User: My target is a DUF302 domain-containing protein from Actinomycetota, possibly just one domain of it, and my binder is a nanobody.

Target: MEFTIAADLPIPYDEAVTRTRAGLADAGFGVLTEIDIKATLKKKLDVDVAPKIILGACQPSFAHAALQADPRIAVIMPCNVVVSANGEAGSRIEILDPGTMEKFTGAAELGPIAADARARLTDMLDSLVTGAGA

Starting nanobody: QVKLEESGGGLVQAGGSLRLSCAASGSTSRIDYMGWFRQAPGKEREFVADIRTSRGKPYYADSVKGRFTIYRDNYKNTVYLQMNSLKPEDTAVYYCNALDLEDFRPYWGQGTQVTVSS

Structure prediction before any mutation:
Amino acid sequence: MEFTIAADLPIPYDEAVTRTRAGLADAGFGVLTEIDIKATLKKKLDVDVAPKIILGACQPSFAHAALQADPRIAVIMPCNVVVSANGEAGSRIEILDPGTMEKFTGAAELGPIAADARARLTDMLDSLVTGAGA
Amino acid sequence: QVKLEESGGGLVQAGGSLRLSCAASGSTSRIDYMGWFRQAPGKEREFVADIRTSRGKPYYADSVKGRFTIYRDNYKNTVYLQMNSLKPEDTAVYYCNALDLEDFRPYWGQGTQVTVSS
Repeated sequence: MEFTIAADLPIPYDEAVTRTRAGLADAGFGVLTEIDIKATLKKKLDVDVAPKIILGACQPSFAHAALQADPRIAVIMPCNVVVSANGEAGSRIEILDPGTMEKFTGAAELGPIAADARARLTDMLDSLVTGAGA
Repeated sequence: QVKLEESGGGLVQAGGSLRLSCAASGSTSRIDYMGWFRQAPGKEREFVADIRTSRGKPYYADSVKGRFTIYRDNYKNTVYLQMNSLKPEDTAVYYCNALDLEDFRPYWGQGTQVTVSS
């Protein structure tokens, strides 16, 4: 089952994180949580891994509407946006497909909310790919 | 604190047009997006359109694409919704919406009624 939307960028990890934060804001998404996987594993386990960060992002009005439609959506909200290094010069962005909200809950009223969110995040990814290709 | 005031609703025949306005006042420098939701009787509130208060592209719900246009007057902190080719299913209370993304705060107006008769 496909549960993510994703893009590969020919830019380094740090730049990709910076651009992803800006793209989320341009799409109306605020970042509520973040987990730096590399830093966390080094600190807790003394293990070196490639850079990876998890950004928990929501559009506030969509989030409010989704919680009112089915409060169980809180289990998979905010949508995780993962930025990973792909070598020294590349990166990958993976985002939880908002369509999973309707699929997992069975609440049909989440369909339009999910479609609106998915369209914005897909447009953001397309813009990041286009901007990175320059 | 942000206050939103809608105007421009009313009764119109199918195929007609209306323009809604929403003026923001108060701490408006923190507002990142302004836009519109609507709610018909017995239905959930649904997204219509929004636009970033800085330079950015507008977004539309599929049900209004090609018929509705959102635009803003940066000078007056006002957003407009031009609604063309109106249909009876567009009948709803239209709510202005504004977003402060840093504080994760949506603001809502009191709503303006749009009624489209056949």

Where do they meet?

Advisor: The site includes the target's A25 to L32 stretch, its C58 to A63 segment, and a charged helical surface carrying D116, R120 and D123. The nanobody's CDR3 gathers around target P60, CDR1 lies by G28, CDR2 faces D26, R120 and D123, and framework aromatics cover S61 and F62. Numbering is sequential along each chain. All structures and outcomes here are computed predictions, untested by experiment.

User: What does F104N do in the nanobody's CDR3?

Advisor: This variant is predicted to bind worse. F104 rests against target L32, C58 and P60, a nonpolar patch that probably suits a small amide poorly. The variant cannot be placed reliably on the target, so its contacts are unknown. The starting design remains the parent sequence.

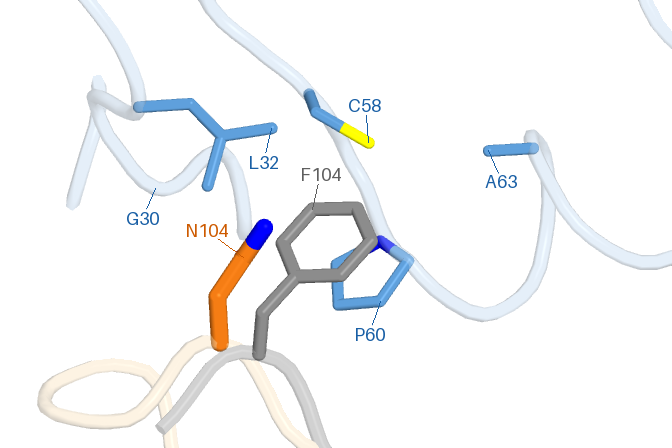
F104N beside target L32, C58 and P60, with the old side chain gray, the new one orange and target residues blue. Each close-up shows one of several predicted models, with close polar atoms joined by dashes; the text goes by what most predictions agree on, which may be fewer bonds.

User: What about Y59W/P106V?

Advisor: Predicted affinity rises sharply, and this becomes the parent sequence. In CDR2, Y59 touched only target R120. The larger tryptophan also reaches A27 and D123 and hydrogen bonds to the D26 backbone. In CDR3, valine keeps proline's contact with target P60, while binder W108 loses target S61. The broader reach of W59 plausibly helps, but this variant alone cannot divide the credit.

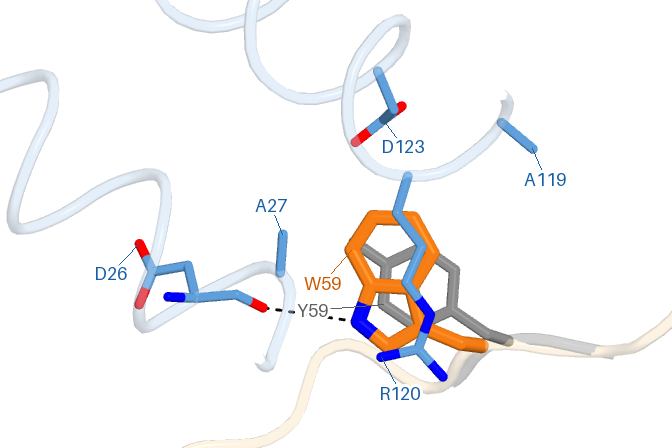
Y59W with target D26, A27, R120 and D123.

User: And D50S/L99W on that background?

Advisor: The modelled interaction gets much weaker, so neither change is kept. Binder D50, in CDR2, had a salt bridge to target R120 and a hydrogen bond to target Q59, while L99, in CDR3, lay against target P60. Serine removes the charge and tryptophan adds bulk. Either could hurt, and there is no dependable bound structure to inspect.

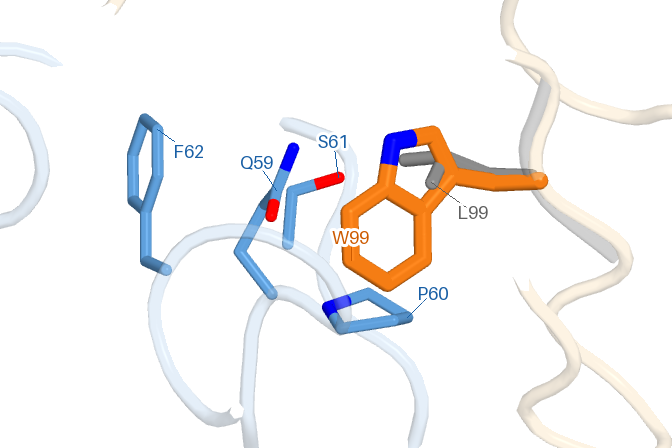
L99W, overlaid on the parent's pose, near target Q59, P60 and S61.

User: How does F104Y fare?

Advisor: It is predicted to bind far worse, and F104 stays. Tyrosine still touches target L32, C58 and P60 and adds G30, so lost contacts are no explanation. One possibility is that its hydroxyl gives up water against this patch without gaining a hydrogen bond.

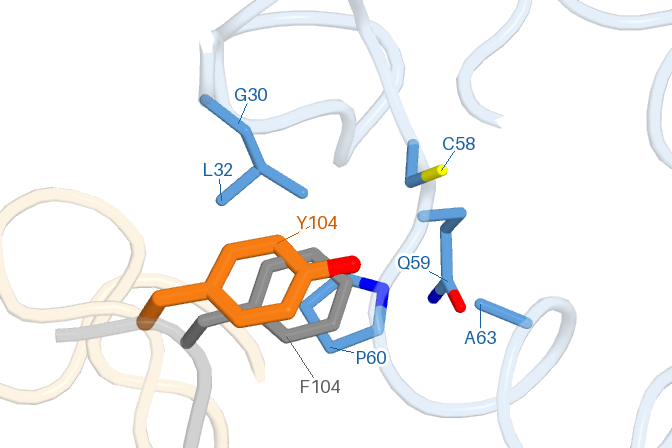
F104Y with target G30, L32, C58 and P60.

User: What happens with R55H/L101N?

Advisor: Predicted affinity falls, leaving the parent sequence as it was. CDR2 position 55 has no consistent target contact with either residue. In CDR3, L101 lay against target A25, G28, F29 and P60. Asparagine keeps the last three and trades packing at A25 for a backbone hydrogen bond. Losing nonpolar surface is a likely cost, though R55H cannot be excluded.

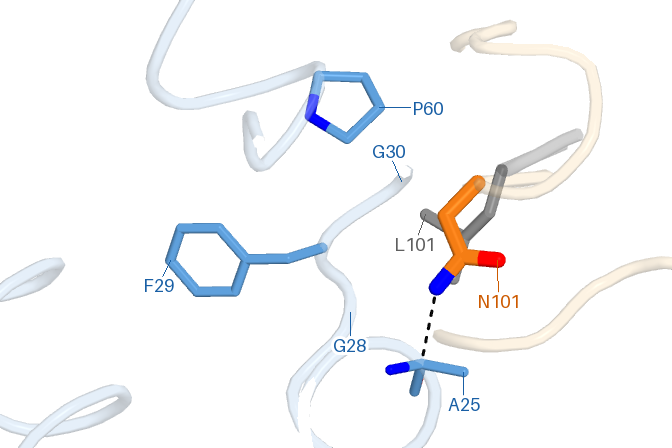
L101N with target A25, G28, F29 and P60.

User: And D50Y/W59E, both in CDR2?

Advisor: Predicted binding is far worse, and the pair is dropped. No reliable arrangement of the complex emerges. The changes remove both the acid paired with target R120 and the ring spanning A27, R120 and D123. Glutamate might also repel target D123, but the effects cannot be separated.

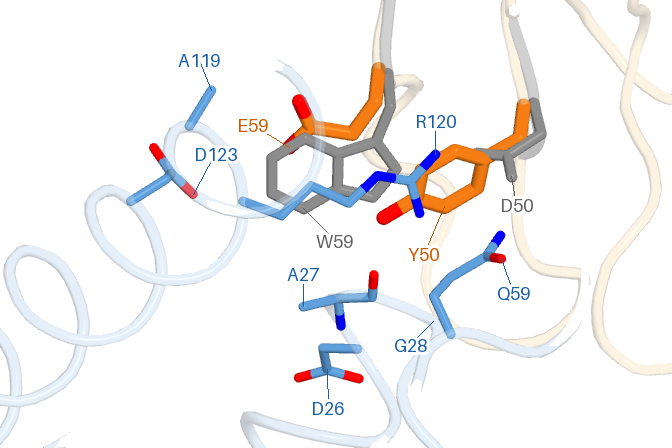
D50Y/W59E, overlaid on the parent's pose, near target D26, Q59, R120 and D123.

User: What if V106P restores the original proline?

Advisor: The modelled interaction gets weaker, so V106 stays. Both residues touch target P60. With proline, binder W108 regains target S61, but binder L101 loses target F29. This isolates a contribution from valine, perhaps because a less constrained backbone lets CDR3 settle more favorably.

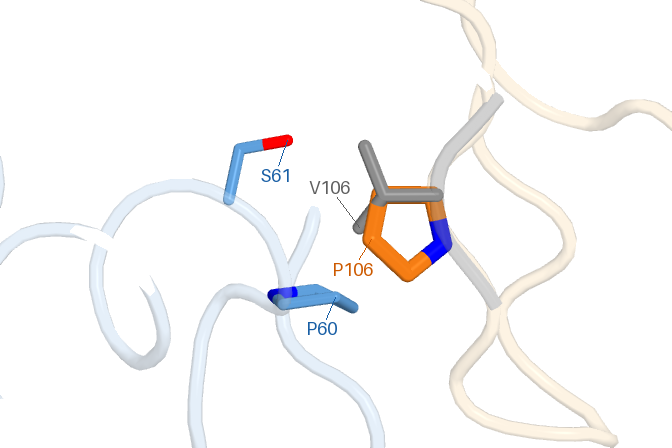
V106P with target P60 and S61.

User: What does Y33F do in CDR1?

Advisor: It is predicted to bind better and joins the parent sequence. Y33 hydrogen bonded to the target backbone at A25, D26 and G28, whereas phenylalanine keeps only the packing against G28. The contacts don't explain the gain. Possibly those bonds did not repay the cost of taking the hydroxyl out of water.

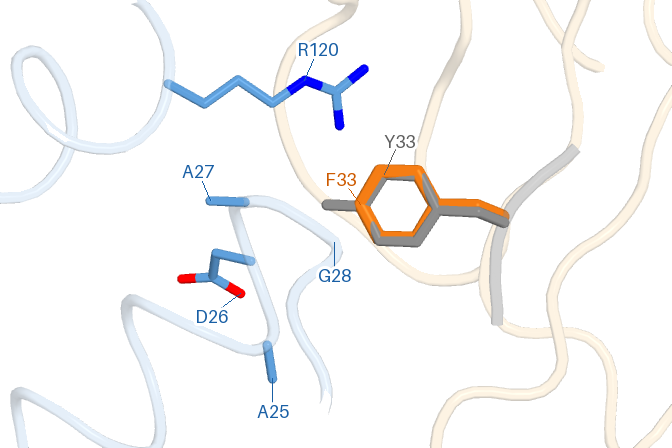
Y33F with target A25, D26 and G28.

User: How about L99N?

Advisor: Predicted affinity rises, and N99 is carried forward. Asparagine preserves leucine's contact with target P60 and adds a hydrogen bond to S61, which binder V106 now touches too. A compact polar group seems to suit this spot beside the target's serine.

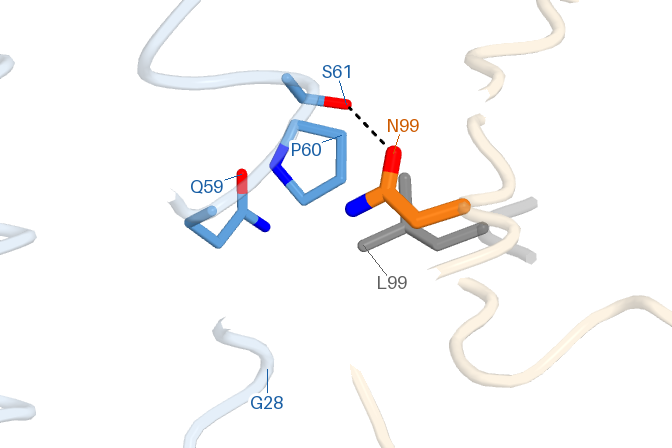
L99N with target P60 and S61.

User: And N99W at the same position?

Advisor: That variant is predicted to bind worse, so N99 remains. Tryptophan lies against target Q59, P60 and S61 and bonds to the G28 backbone, but gives up the S61 hydrogen bond. Binder L101 exchanges target P60 for A25, and binder F104 picks up target G30 and V31. The bulky ring may shift the loop into a poorer fit despite the added contacts.

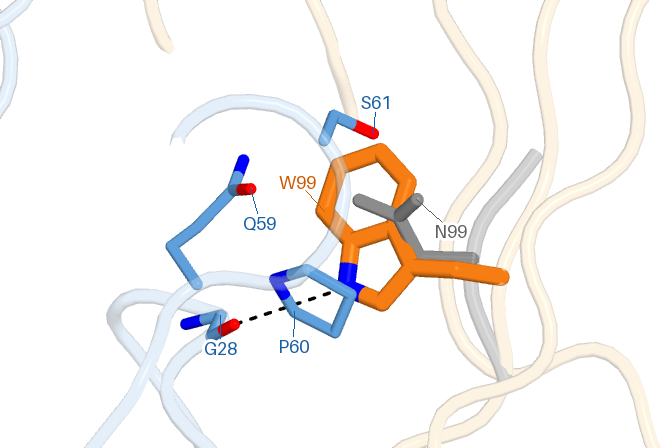
N99W with target G28, Q59, P60 and S61.

User: What is the effect of W59D?

Advisor: Predicted affinity falls steeply, and W59 is retained. Aspartate still touches target R120 but loses A27 and the D26 backbone bond, and it puts negative charge near target D123. Binder K57 loses its salt bridge to D123, and binder R52 its contact with target A25. Lost ring surface and repulsion probably both matter, consistent with the earlier variant containing W59E.

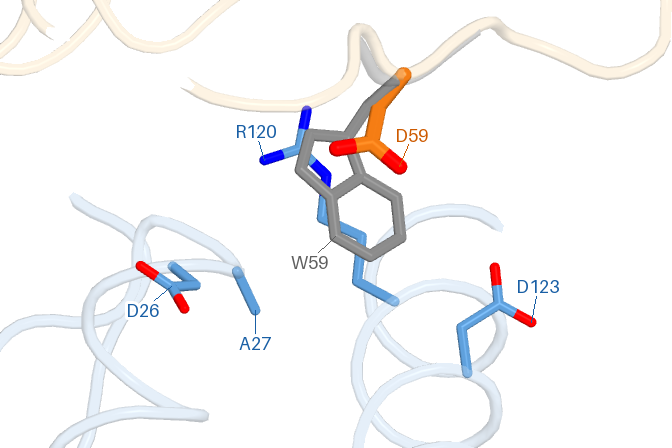
W59D with target D26, A27, R120 and D123.

User: What about L101F?

Advisor: Predicted binding is about the same, and the parent sequence keeps leucine. L101 touches target G28, F29 and P60, and phenylalanine adds A25 and G30, while binder F33 gains target D26. There seems to be room for a larger nonpolar group, with no clear reward for filling it.

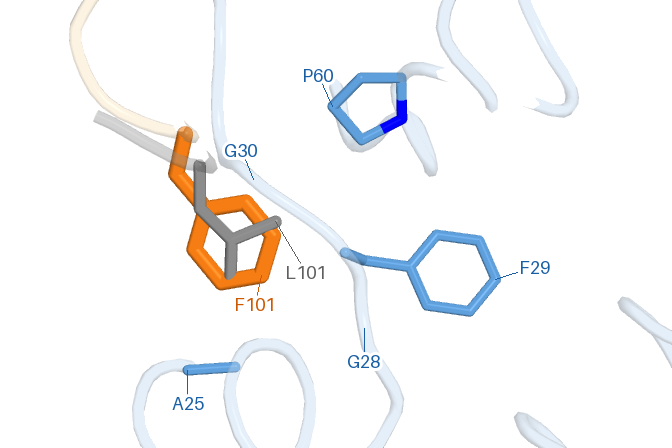
L101F with target A25, G28, F29, G30 and P60.

User: And F104L?

Advisor: The modelled interaction is essentially unchanged, so F104 stays. Leucine loses target C58 but holds L32 and P60. Taken with asparagine and tyrosine, this suggests that nonpolar character matters more here than an aromatic ring.

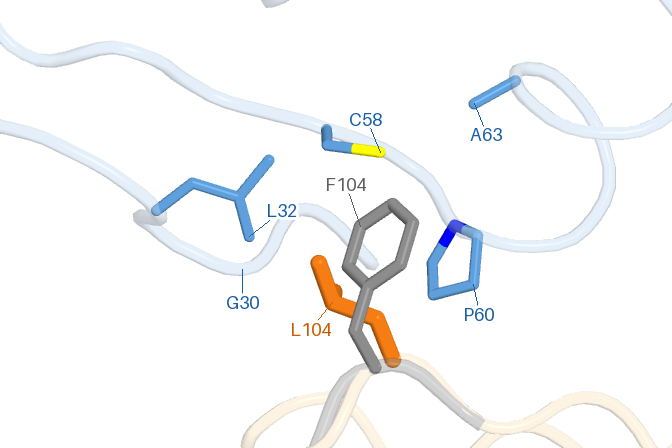
F104L with target L32, C58 and P60.

User: How does F33L compare?

Advisor: It is predicted to bind worse and is not kept. Leucine touches target Q59 instead of G28. Binder W59 trades target A27 for A119, while binder R52 and N99 gain hydrogen bonds to the target backbone at A25 and S61, respectively. A flat ring may fit over glycine, which has no side chain, better than branched leucine does.

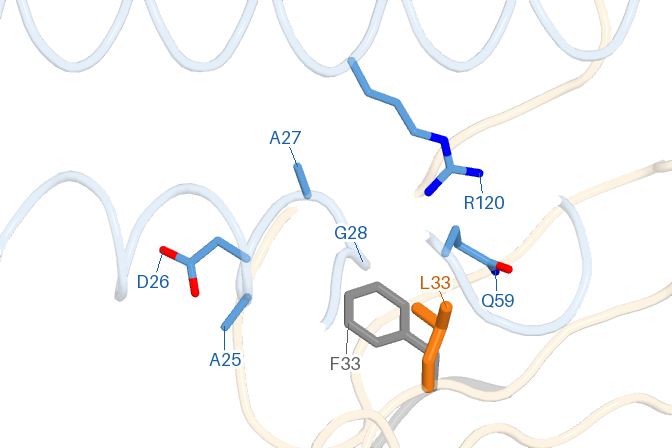
F33L with target A27, G28 and Q59.

User: What happens with N99L/F104L?

Advisor: The modelled interaction gets much weaker, and the parent sequence stands. L99 only grazes target Q59, P60 and S61, without asparagine's hydrogen bond, and binder V106 loses S61 too. L104 touches target G30, L32 and P60 but not C58. Since F104L alone was neutral and leucine at 99 was already less favorable, N99L is the likelier cause. The size of the drop hints that L104 is tolerated less well without N99.

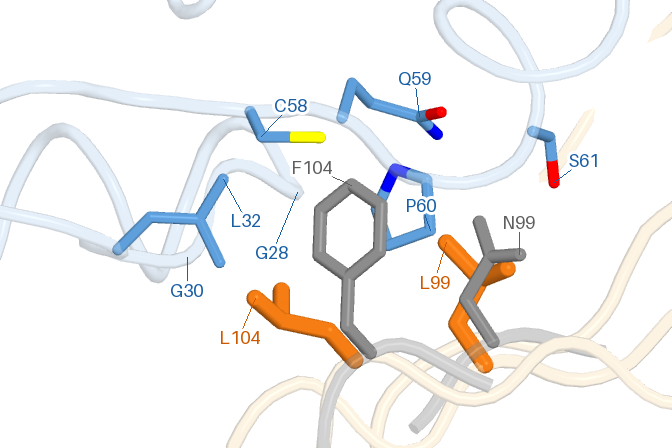
N99L/F104L with target L32, C58, P60 and S61.

User: Which design is best overall?

Advisor: The nanobody carrying Y33F/Y59W/L99N/P106V. It is predicted to bind far better than the start, and its interface is modelled with confidence.

Final sequence: QVKLEESGGGLVQAGGSLRLSCAASGSTSRIDFMGWFRQAPGKEREFVADIRTSRGKPWYADSVKGRFTIYRDNYKNTVYLQMNSLKPEDTAVYYCNANDLEDFRVYWGQGTQVTVSS

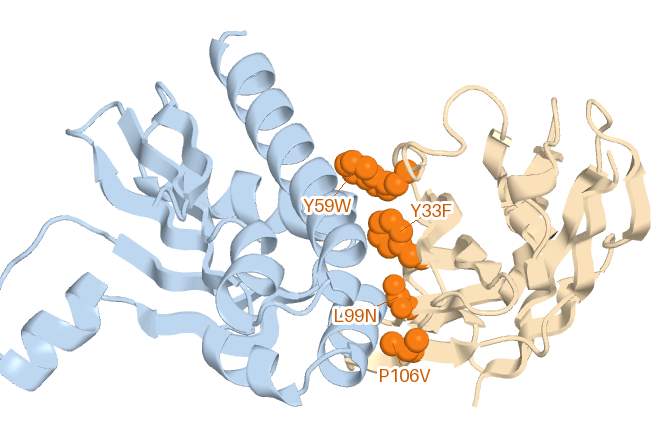
The final complex, with the target pale blue, the binder pale orange and side chains that differ from the start as orange spheres.

User: What does this target want from a binder?

Advisor: In CDR2, the predictions favor tryptophan at binder position 59, spanning target A27, R120 and D123 and bonding to the D26 backbone. Around it, binder D50, R52 and K57 form salt bridges to target R120, D26 and D123, respectively, though none of them is changed alone. In CDR1, phenylalanine at 33 is preferred over target G28.

In CDR3, they favor asparagine at 99 to hydrogen bond with target S61, and nonpolar side chains around target P60: leucine or phenylalanine at 101, phenylalanine at 104 (or leucine, with N99 present), and valine at 106. Framework F37 and F47 cover target F62, with alternatives unexplored.

The predictions argue against an acid at binder position 59, asparagine or tyrosine at 104, leucine or tryptophan at 99, tyrosine or leucine at 33, and proline at 106. Extra contacts or hydrogen bonds alone do not reliably raise predicted affinity.